The site on this target, a helix-turn-helix transcriptional regulator from Enterococcus, sets hydrophobic helical side chains among charged residues and a short polar loop. An antibody binding there has to cover the greasy surface while leaving the neighbouring polar groups with partners or access to water.

Target sequence: MNSLKKARIEKGLSQKEAAKGIGISYSLLVKLENGLRGASDKNKVKIALFYDSTVQDIFFENSITNGEGVAR

Starting antibody Fv: VH: EVQLVESGGGLVQPGGSLRLSCAASGFSSSYLLMHWVRQAPGKGLEWVAYIFDWVNVTSYADSVKGRFTISADTSKNTAYLQMNSLRAEDTAVYYCARRDQYFYSFRSFTNSFYFDYWGQGTLVTVSS VL: DIQMTQSPSSLSASVGDRVTITCRASQSISNRLAWYQQKPGKAPKLLIYSASTLHSGVPSRFSGSRSGTDFTLTISSLQPEDFATYYCQQSRSKPWTFGQGTKVEIK

The two are predicted to dock like this:
Amino acid sequence: MNSLKKARIEKGLSQKEAAKGIGISYSLLVKLENGLRGASDKNKVKIALFYDSTVQDIFFENSITNGEGVAR
Amino acid sequence: EVQLVESGGGLVQPGGSLRLSCAASGFSSSYLLMHWVRQAPGKGLEWVAYIFDWVNVTSYADSVKGRFTISADTSKNTAYLQMNSLRAEDTAVYYCARRDQYFYSFRSFTNSFYFDYWGQGTLVTVSS
Amino acid sequence: DIQMTQSPSSLSASVGDRVTITCRASQSISNRLAWYQQKPGKAPKLLIYSASTLHSGVPSRFSGSRSGTDFTLTISSLQPEDFATYYCQQSRSKPWTFGQGTKVEIK
């Protein structure tokens, strides 16, 4: 489970609820959580603010081996 | 020289409205990230709201949600607090405050909001 | 909401005294705790952030520490300019809440 999905589950939110709270589309959040799309810099900040977290913890924790787009 | 200057405080009747301004100068960023914190006479500090205009994020304390609106004019480096449906318990000195965050990397952005810059405060009195 | 319980509410001390003020968070806030000094009629001034990091220009007689959810501000040798009210503030999650304050008065 990536740190983005973990943050949502820890808040007890559905993807629809979280997307509304963040101010992004449901479809975008689903794609972000499933690794199908990278978040823009603005969306990284919006998401971190919504979860009371940091861009580092949401998007770069455990990223020693998991750079976006590695091998894909 | 970094400065925050509040204006717009005054005496207003219950149910009335007032608009506060916070003019910022000396910051090098092209965005506005500003908080409002209030202090009732003889009481402690209460966070009220913040705006981060670069990402269009606002947030409010429950005590003011639905009555207060925070906004920004980035071209004037000014944040505003529109206060509607005012109540006696809204009587306070209102400070604008911010943390000076320079981020040259989005990884270094932090949501840890403590305030190293404060304005002088503007008094709002809500009384019949 | 994270509640910050500050104690004592007031204390009397003499110049040269060691002063300790405590603040307890109602839940874990990591090291996300700031201390402020406020004098009458003035805005708060940041003293310490991240529990123990001294803000630029703050005298070294001020220090902060953390043990779990308990946080301490210490003034090692009180000076005349240190008579003020002190607040803690958690910066972990919104709403960013403050302690009730500790007034440090001249004995």

All structures and binding effects described here were computed, and none was measured. Residues are numbered sequentially along each chain, without an antibody numbering scheme.

At the start, heavy F52, W54, V55 and V57 in CDR-H2 covered the target helix from D41 to L49. CDR-H3 shared that helix and reached target Q56 and F60, while CDR-L3 met the loop at target D52. Each mutant was built on, and compared with, the best design so far, called the incumbent.

## Heavy S112N

Heavy S112N left predicted affinity unchanged. Neither serine nor the larger asparagine made a lasting target contact from this CDR-H3 position, so the starting design remained the incumbent.

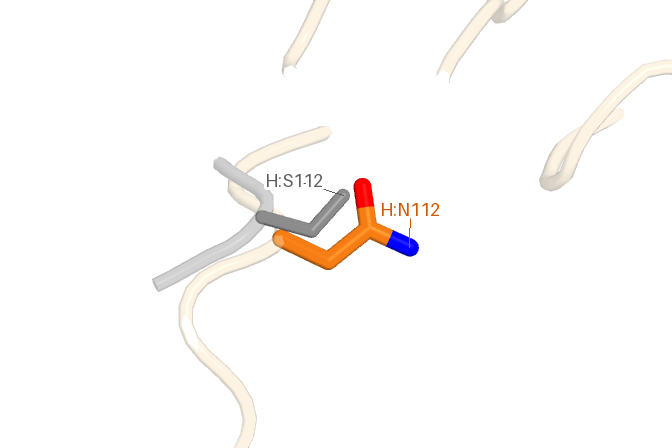
Heavy S112N, with no target residue close enough to draw; close-ups show old side chains in gray, new ones in orange and target residues in blue. Throughout, dashed lines are the polar contacts of just the one model drawn; the text follows the consensus of the predictions, so the two can differ.

## Light R92N

With light R92N, predicted affinity stayed about level. The arginine had hydrogen-bonded to the backbone of target D52, whereas the shorter asparagine lost touch and the antibody repositioned. That bond appeared dispensable, though the arginine was retained.

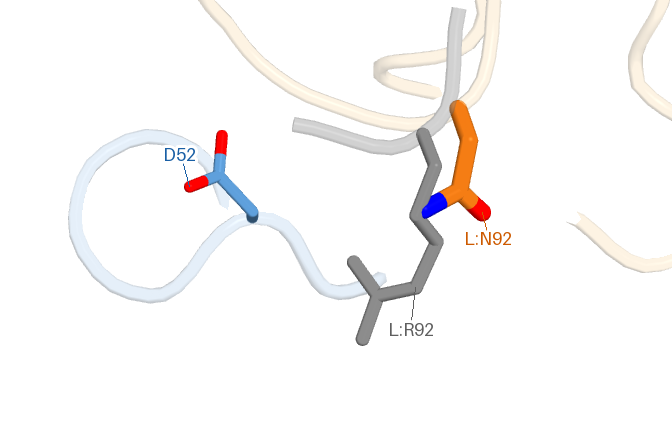
Light R92N with target D52.

## Light K94P

Predicted affinity decreased with light K94P. The lysine had formed a salt bridge with target D52 and a hydrogen bond to the backbone of target L49, and its own backbone had bonded to D52. Proline, which has neither a charge nor a backbone NH, only grazed D52. Losing this polar network probably explained the decrease.

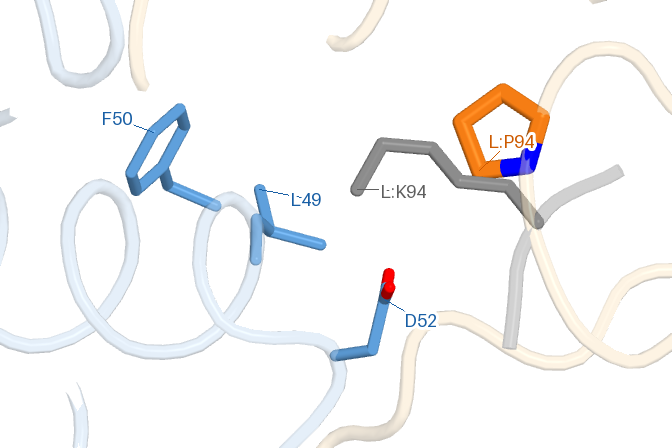
Light K94P with target L49, F50 and D52.

## Heavy F106V

Heavy F106V increased predicted affinity and became the incumbent. The phenylalanine had rested against target D41, while valine touched both D41 and V45 in an adjusted binding position. A compact, branched side chain may have let CDR-H3 settle more snugly against the helix.

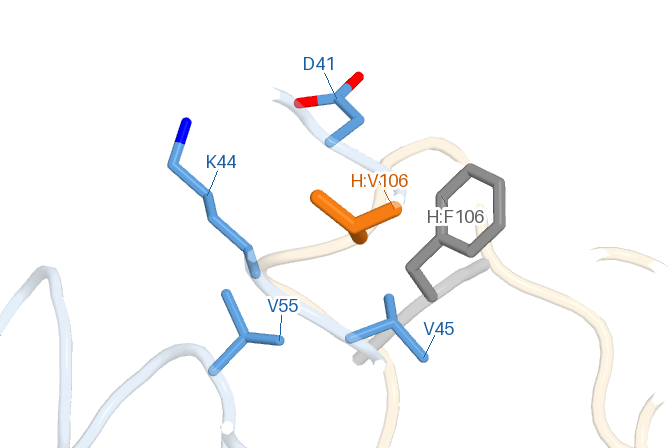
Heavy F106V with target D41, K44, V45 and V55.

## Heavy Y102G + S108T

Heavy Y102G + S108T made no appreciable difference to predicted affinity and was not kept. Neither position engaged the target before or after. Hydrogen bonds that heavy N111 made in the incumbent, to the backbone of target A48 and S53, disappeared without evident cost.

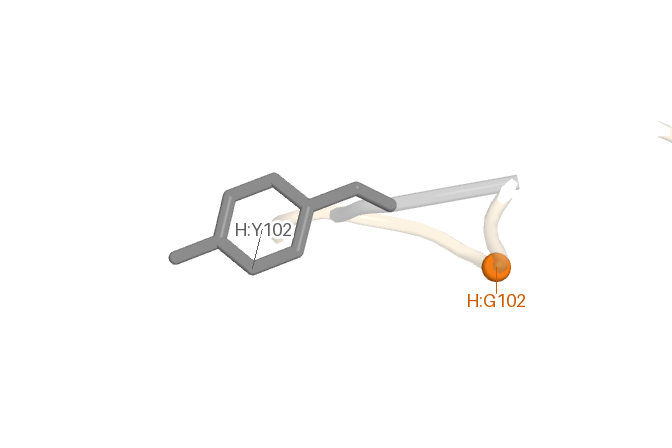
Heavy Y102G, with the old binder overlaid on the new pose and no target residue near enough to draw.

## Heavy F109I

Predicted affinity held steady with heavy F109I. The phenylalanine had lain across target V45 and L49, but isoleucine reached only V45. The antibody moved, and heavy N111 lost its L49 contact and its bonds to A48 and S53. The contacts did not explain why these losses were tolerated. Phenylalanine stayed.

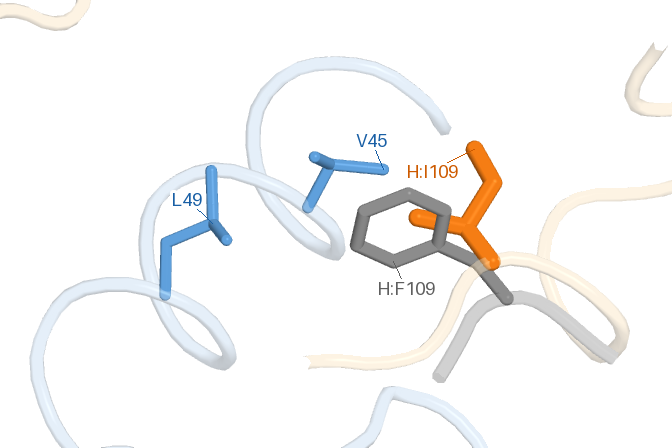
Heavy F109I with target V45 and L49.

## Light S93N

Light S93N was neutral for predicted affinity and was set aside. Both small polar residues leaned against target D52, and the amide added no hydrogen bond.

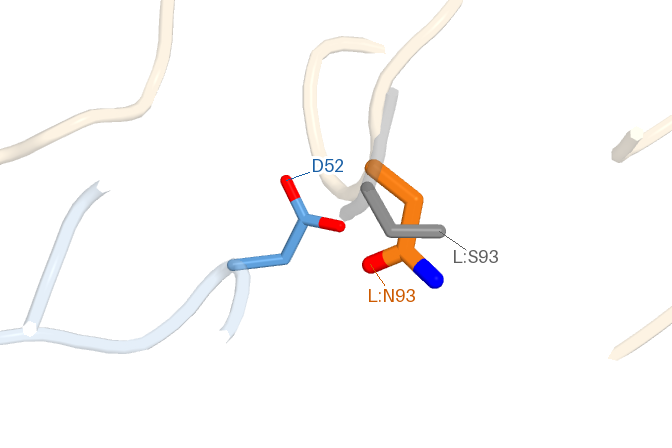
Light S93N with target D52.

## Heavy Y102R + N111P

Predicted affinity increased with heavy Y102R + N111P, which became the incumbent. The arginine reached the target's C-terminal R72, where tyrosine had made no steady contact. Proline gave up the asparagine's hydrogen bonds to the backbone of target A48 and S53 but fitted against L49, D52 and S53, and heavy T110 gained contact with target T54. Proline may have stiffened CDR-H3 in a useful shape, although neither mutation was tested alone.

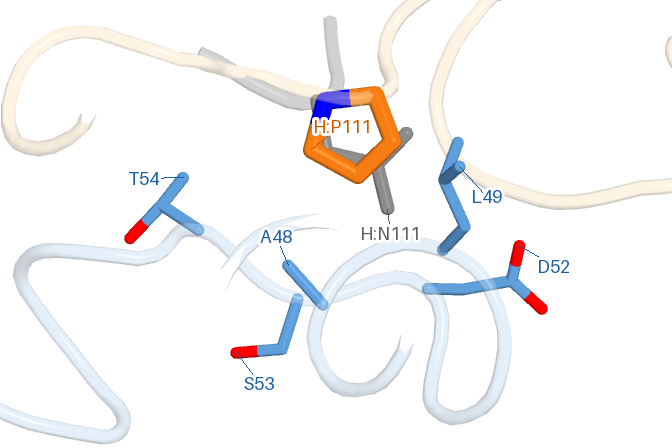
Heavy N111P with target A48, L49, D52, S53 and T54.

## Heavy R107V + F109S

Heavy R107V + F109S decreased predicted affinity. The arginine had hydrogen-bonded to target Q56 and lain against F60, whereas valine touched D41 instead. The phenylalanine had covered target V45, L49 and V55, with a main-chain bond to V55, and serine kept none of this. As the antibody reoriented, heavy V106 lost target K44 and V55, and heavy P111 lost D52. Removing both large side chains probably undermined the loop's grip, but their shares could not be separated.

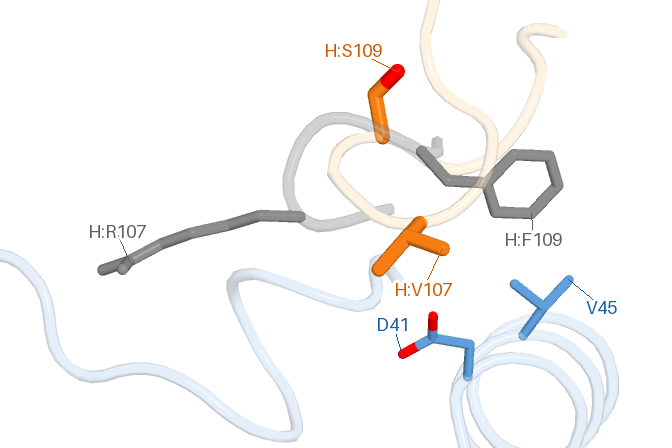
Heavy R107V + F109S with target D41 and V45, the old binder overlaid on the new pose.

## Heavy F52Q + R107I

Predicted affinity also decreased with heavy F52Q + R107I. Glutamine touched target L49 in place of V45, which the aromatic ring had covered. Isoleucine kept the contact with target F60 but could not replace arginine's hydrogen bond to Q56. Other contacts were reshuffled: heavy V106 left V45, heavy F113 moved from L49 to D52, and light R32 bonded to the D52 backbone. Poorer hydrophobic cover, the missing Q56 bond or both could have been responsible.

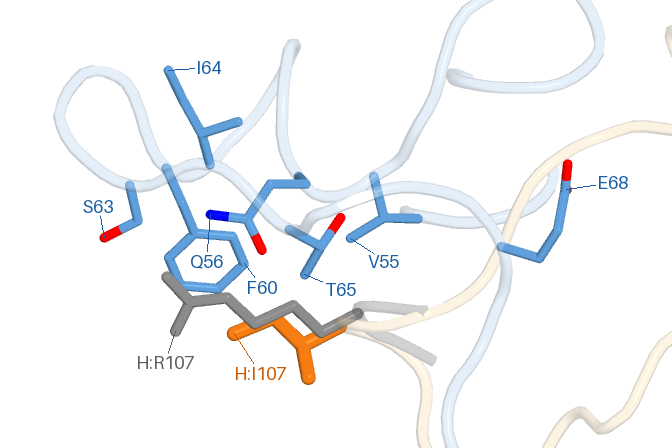
Heavy R107I with target V55, Q56, F60 and nearby residues from S63 to E68.

## Heavy T110D

Heavy T110D brought an increase in predicted affinity and was carried forward. Aspartate sat against target T54 as threonine had, while neighbouring heavy F109 gained contact with target A48. No new salt bridge or hydrogen bond appeared, so the benefit may have come indirectly, through the seating of the loop.

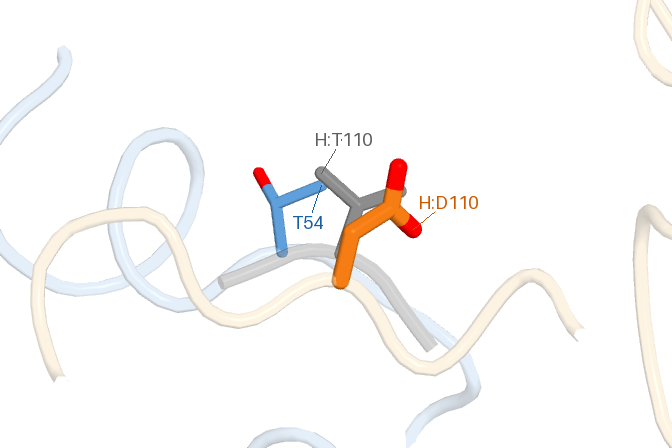
Heavy T110D with target T54.

## Heavy P111R

Predicted affinity decreased sharply with heavy P111R. Proline had nestled against target L49, D52 and S53, but arginine only brushed G69 in a displaced complex. Heavy Y50 lost target L49, heavy V106 lost V45, and heavy R107 lost its main-chain bond to Q56. New contacts, from heavy V106 to F60 and heavy D110 to V55, did not compensate. A long, charged side chain apparently did not fit where asparagine and proline had.

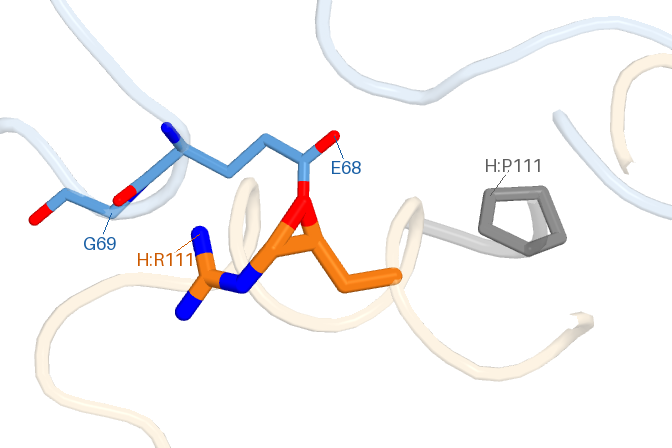
Heavy P111R with target E68 and G69, the old binder overlaid on the new pose.

## Light R32Y

Light R32Y produced no real change in predicted affinity and was not adopted. This CDR-L1 arginine had only skimmed target T54, so little was at stake when tyrosine made no lasting contact.

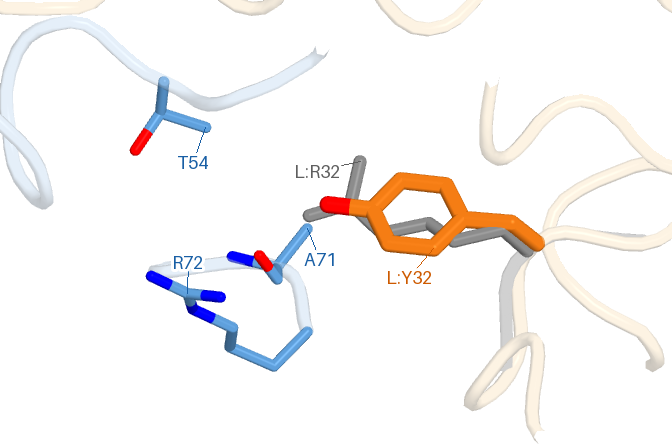
Light R32Y with target T54, A71 and R72.

## Light S93R

Predicted affinity was much the same with light S93R, so serine stayed. Arginine touched target D52 as serine had, without forming a salt bridge. Placing a positive charge beside the aspartate was evidently not enough.

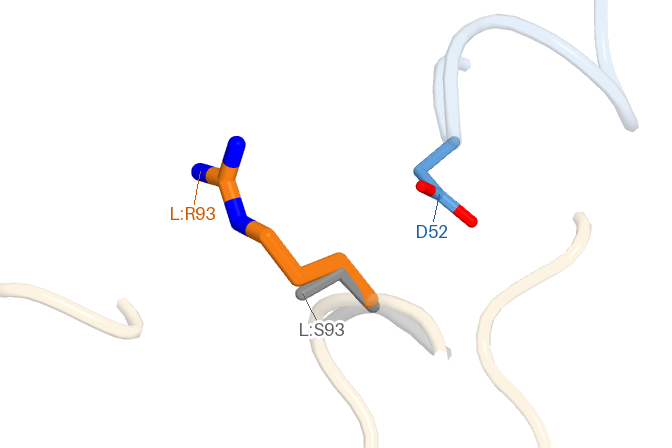
Light S93R with target D52.

## Heavy V57L + F113L

Heavy V57L + F113L caused a large decrease in predicted affinity. Both original residues had touched target L49. Leucine at 57 kept that contact and added target K46, but leucine at 113 fell out of reach. Heavy F52 gained L49 as heavy Y50 lost it, and light K94 lost a hydrogen bond to the backbone of target F50. The fit around L49 seemed sensitive to shape even when hydrophobicity was preserved, though neither mutation could be blamed alone.

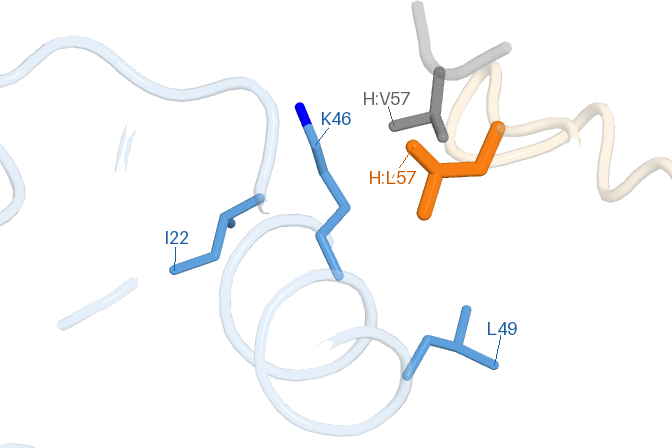
Heavy V57L with target I22, K46 and L49.

## Heavy Y104I

Predicted affinity was unaffected by heavy Y104I, which was not kept. Despite lying in CDR-H3, neither the aromatic nor the aliphatic side chain held on to the target.

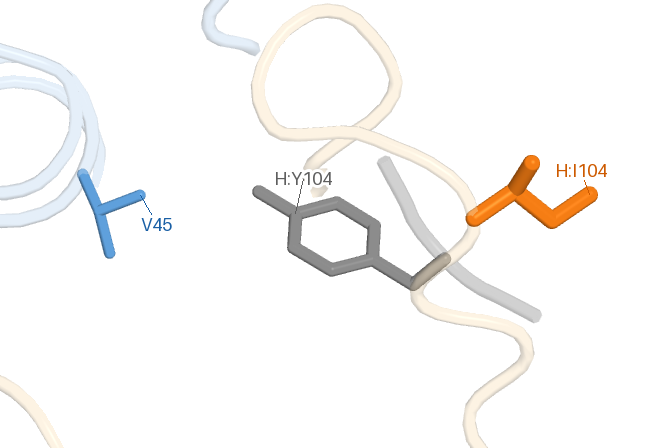
Heavy Y104I with target V45.

## Light N31S

With light N31S, predicted affinity again stayed level. This exchange of small polar residues in CDR-L1 neither made nor broke a stable target contact, and the incumbent stood.

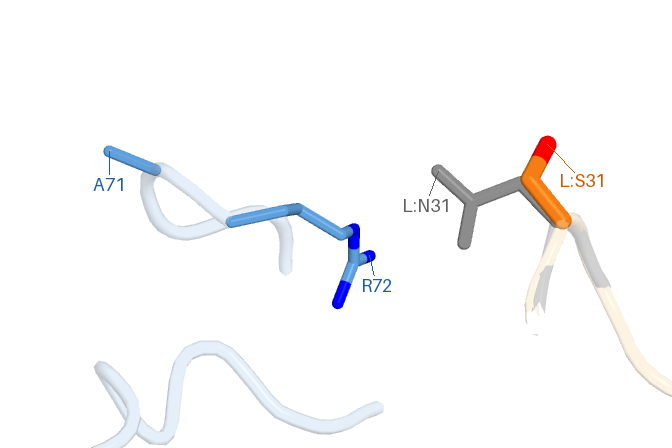
Light N31S with target A71 and R72.

## What the predictions favor

The best design combined heavy Y102R + F106V + N111P + T110D with the original light chain. Its predicted affinity was far higher than that of the start, and its interface was modelled with confidence.

Final design: VH: EVQLVESGGGLVQPGGSLRLSCAASGFSSSYLLMHWVRQAPGKGLEWVAYIFDWVNVTSYADSVKGRFTISADTSKNTAYLQMNSLRAEDTAVYYCARRDQRFYSVRSFDPSFYFDYWGQGTLVTVSS VL: DIQMTQSPSSLSASVGDRVTITCRASQSISNRLAWYQQKPGKAPKLLIYSASTLHSGVPSRFSGSRSGTDFTLTISSLQPEDFATYYCQQSRSKPWTFGQGTKVEIK

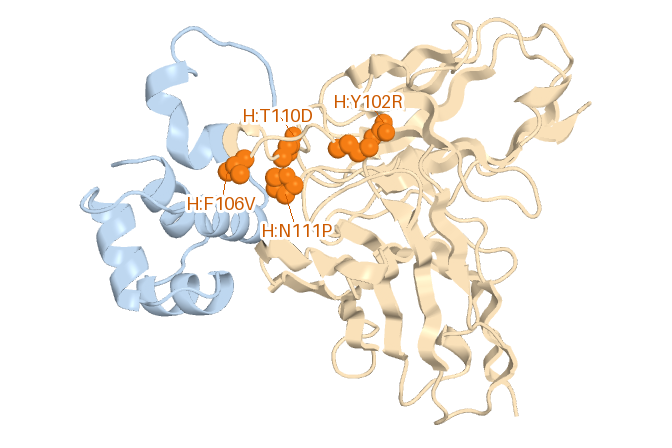
The final complex, with the target in pale blue, the antibody in pale orange and side chains that differ from the start as orange spheres.

The predictions favored close hydrophobic cover of target V45 and L49. Heavy F52, W54, V55, V106 and F109 surrounded V45, while heavy Y50, V57, F109, P111 and F113 surrounded L49. Compact valine was preferred to phenylalanine at heavy 106, and heavy 109 tolerated isoleucine. Along the target loop, the favored residues were aspartate at heavy 110 and proline at heavy 111, the latter introduced only together with arginine at heavy 102.

At the polar edges, the models favored lysine at light 94 for target D52 and the nearby backbone. They also supported keeping arginine at heavy 107 for target Q56 and F60, though it was only replaced in double mutants.

The changes to avoid were proline at light 94, arginine at heavy 111, and paired mutations that stripped or reshaped the cover over V45 and L49. The substitutions tried at light 31, 32, 92 and 93 and at heavy 104 and 112 offered no predicted gain.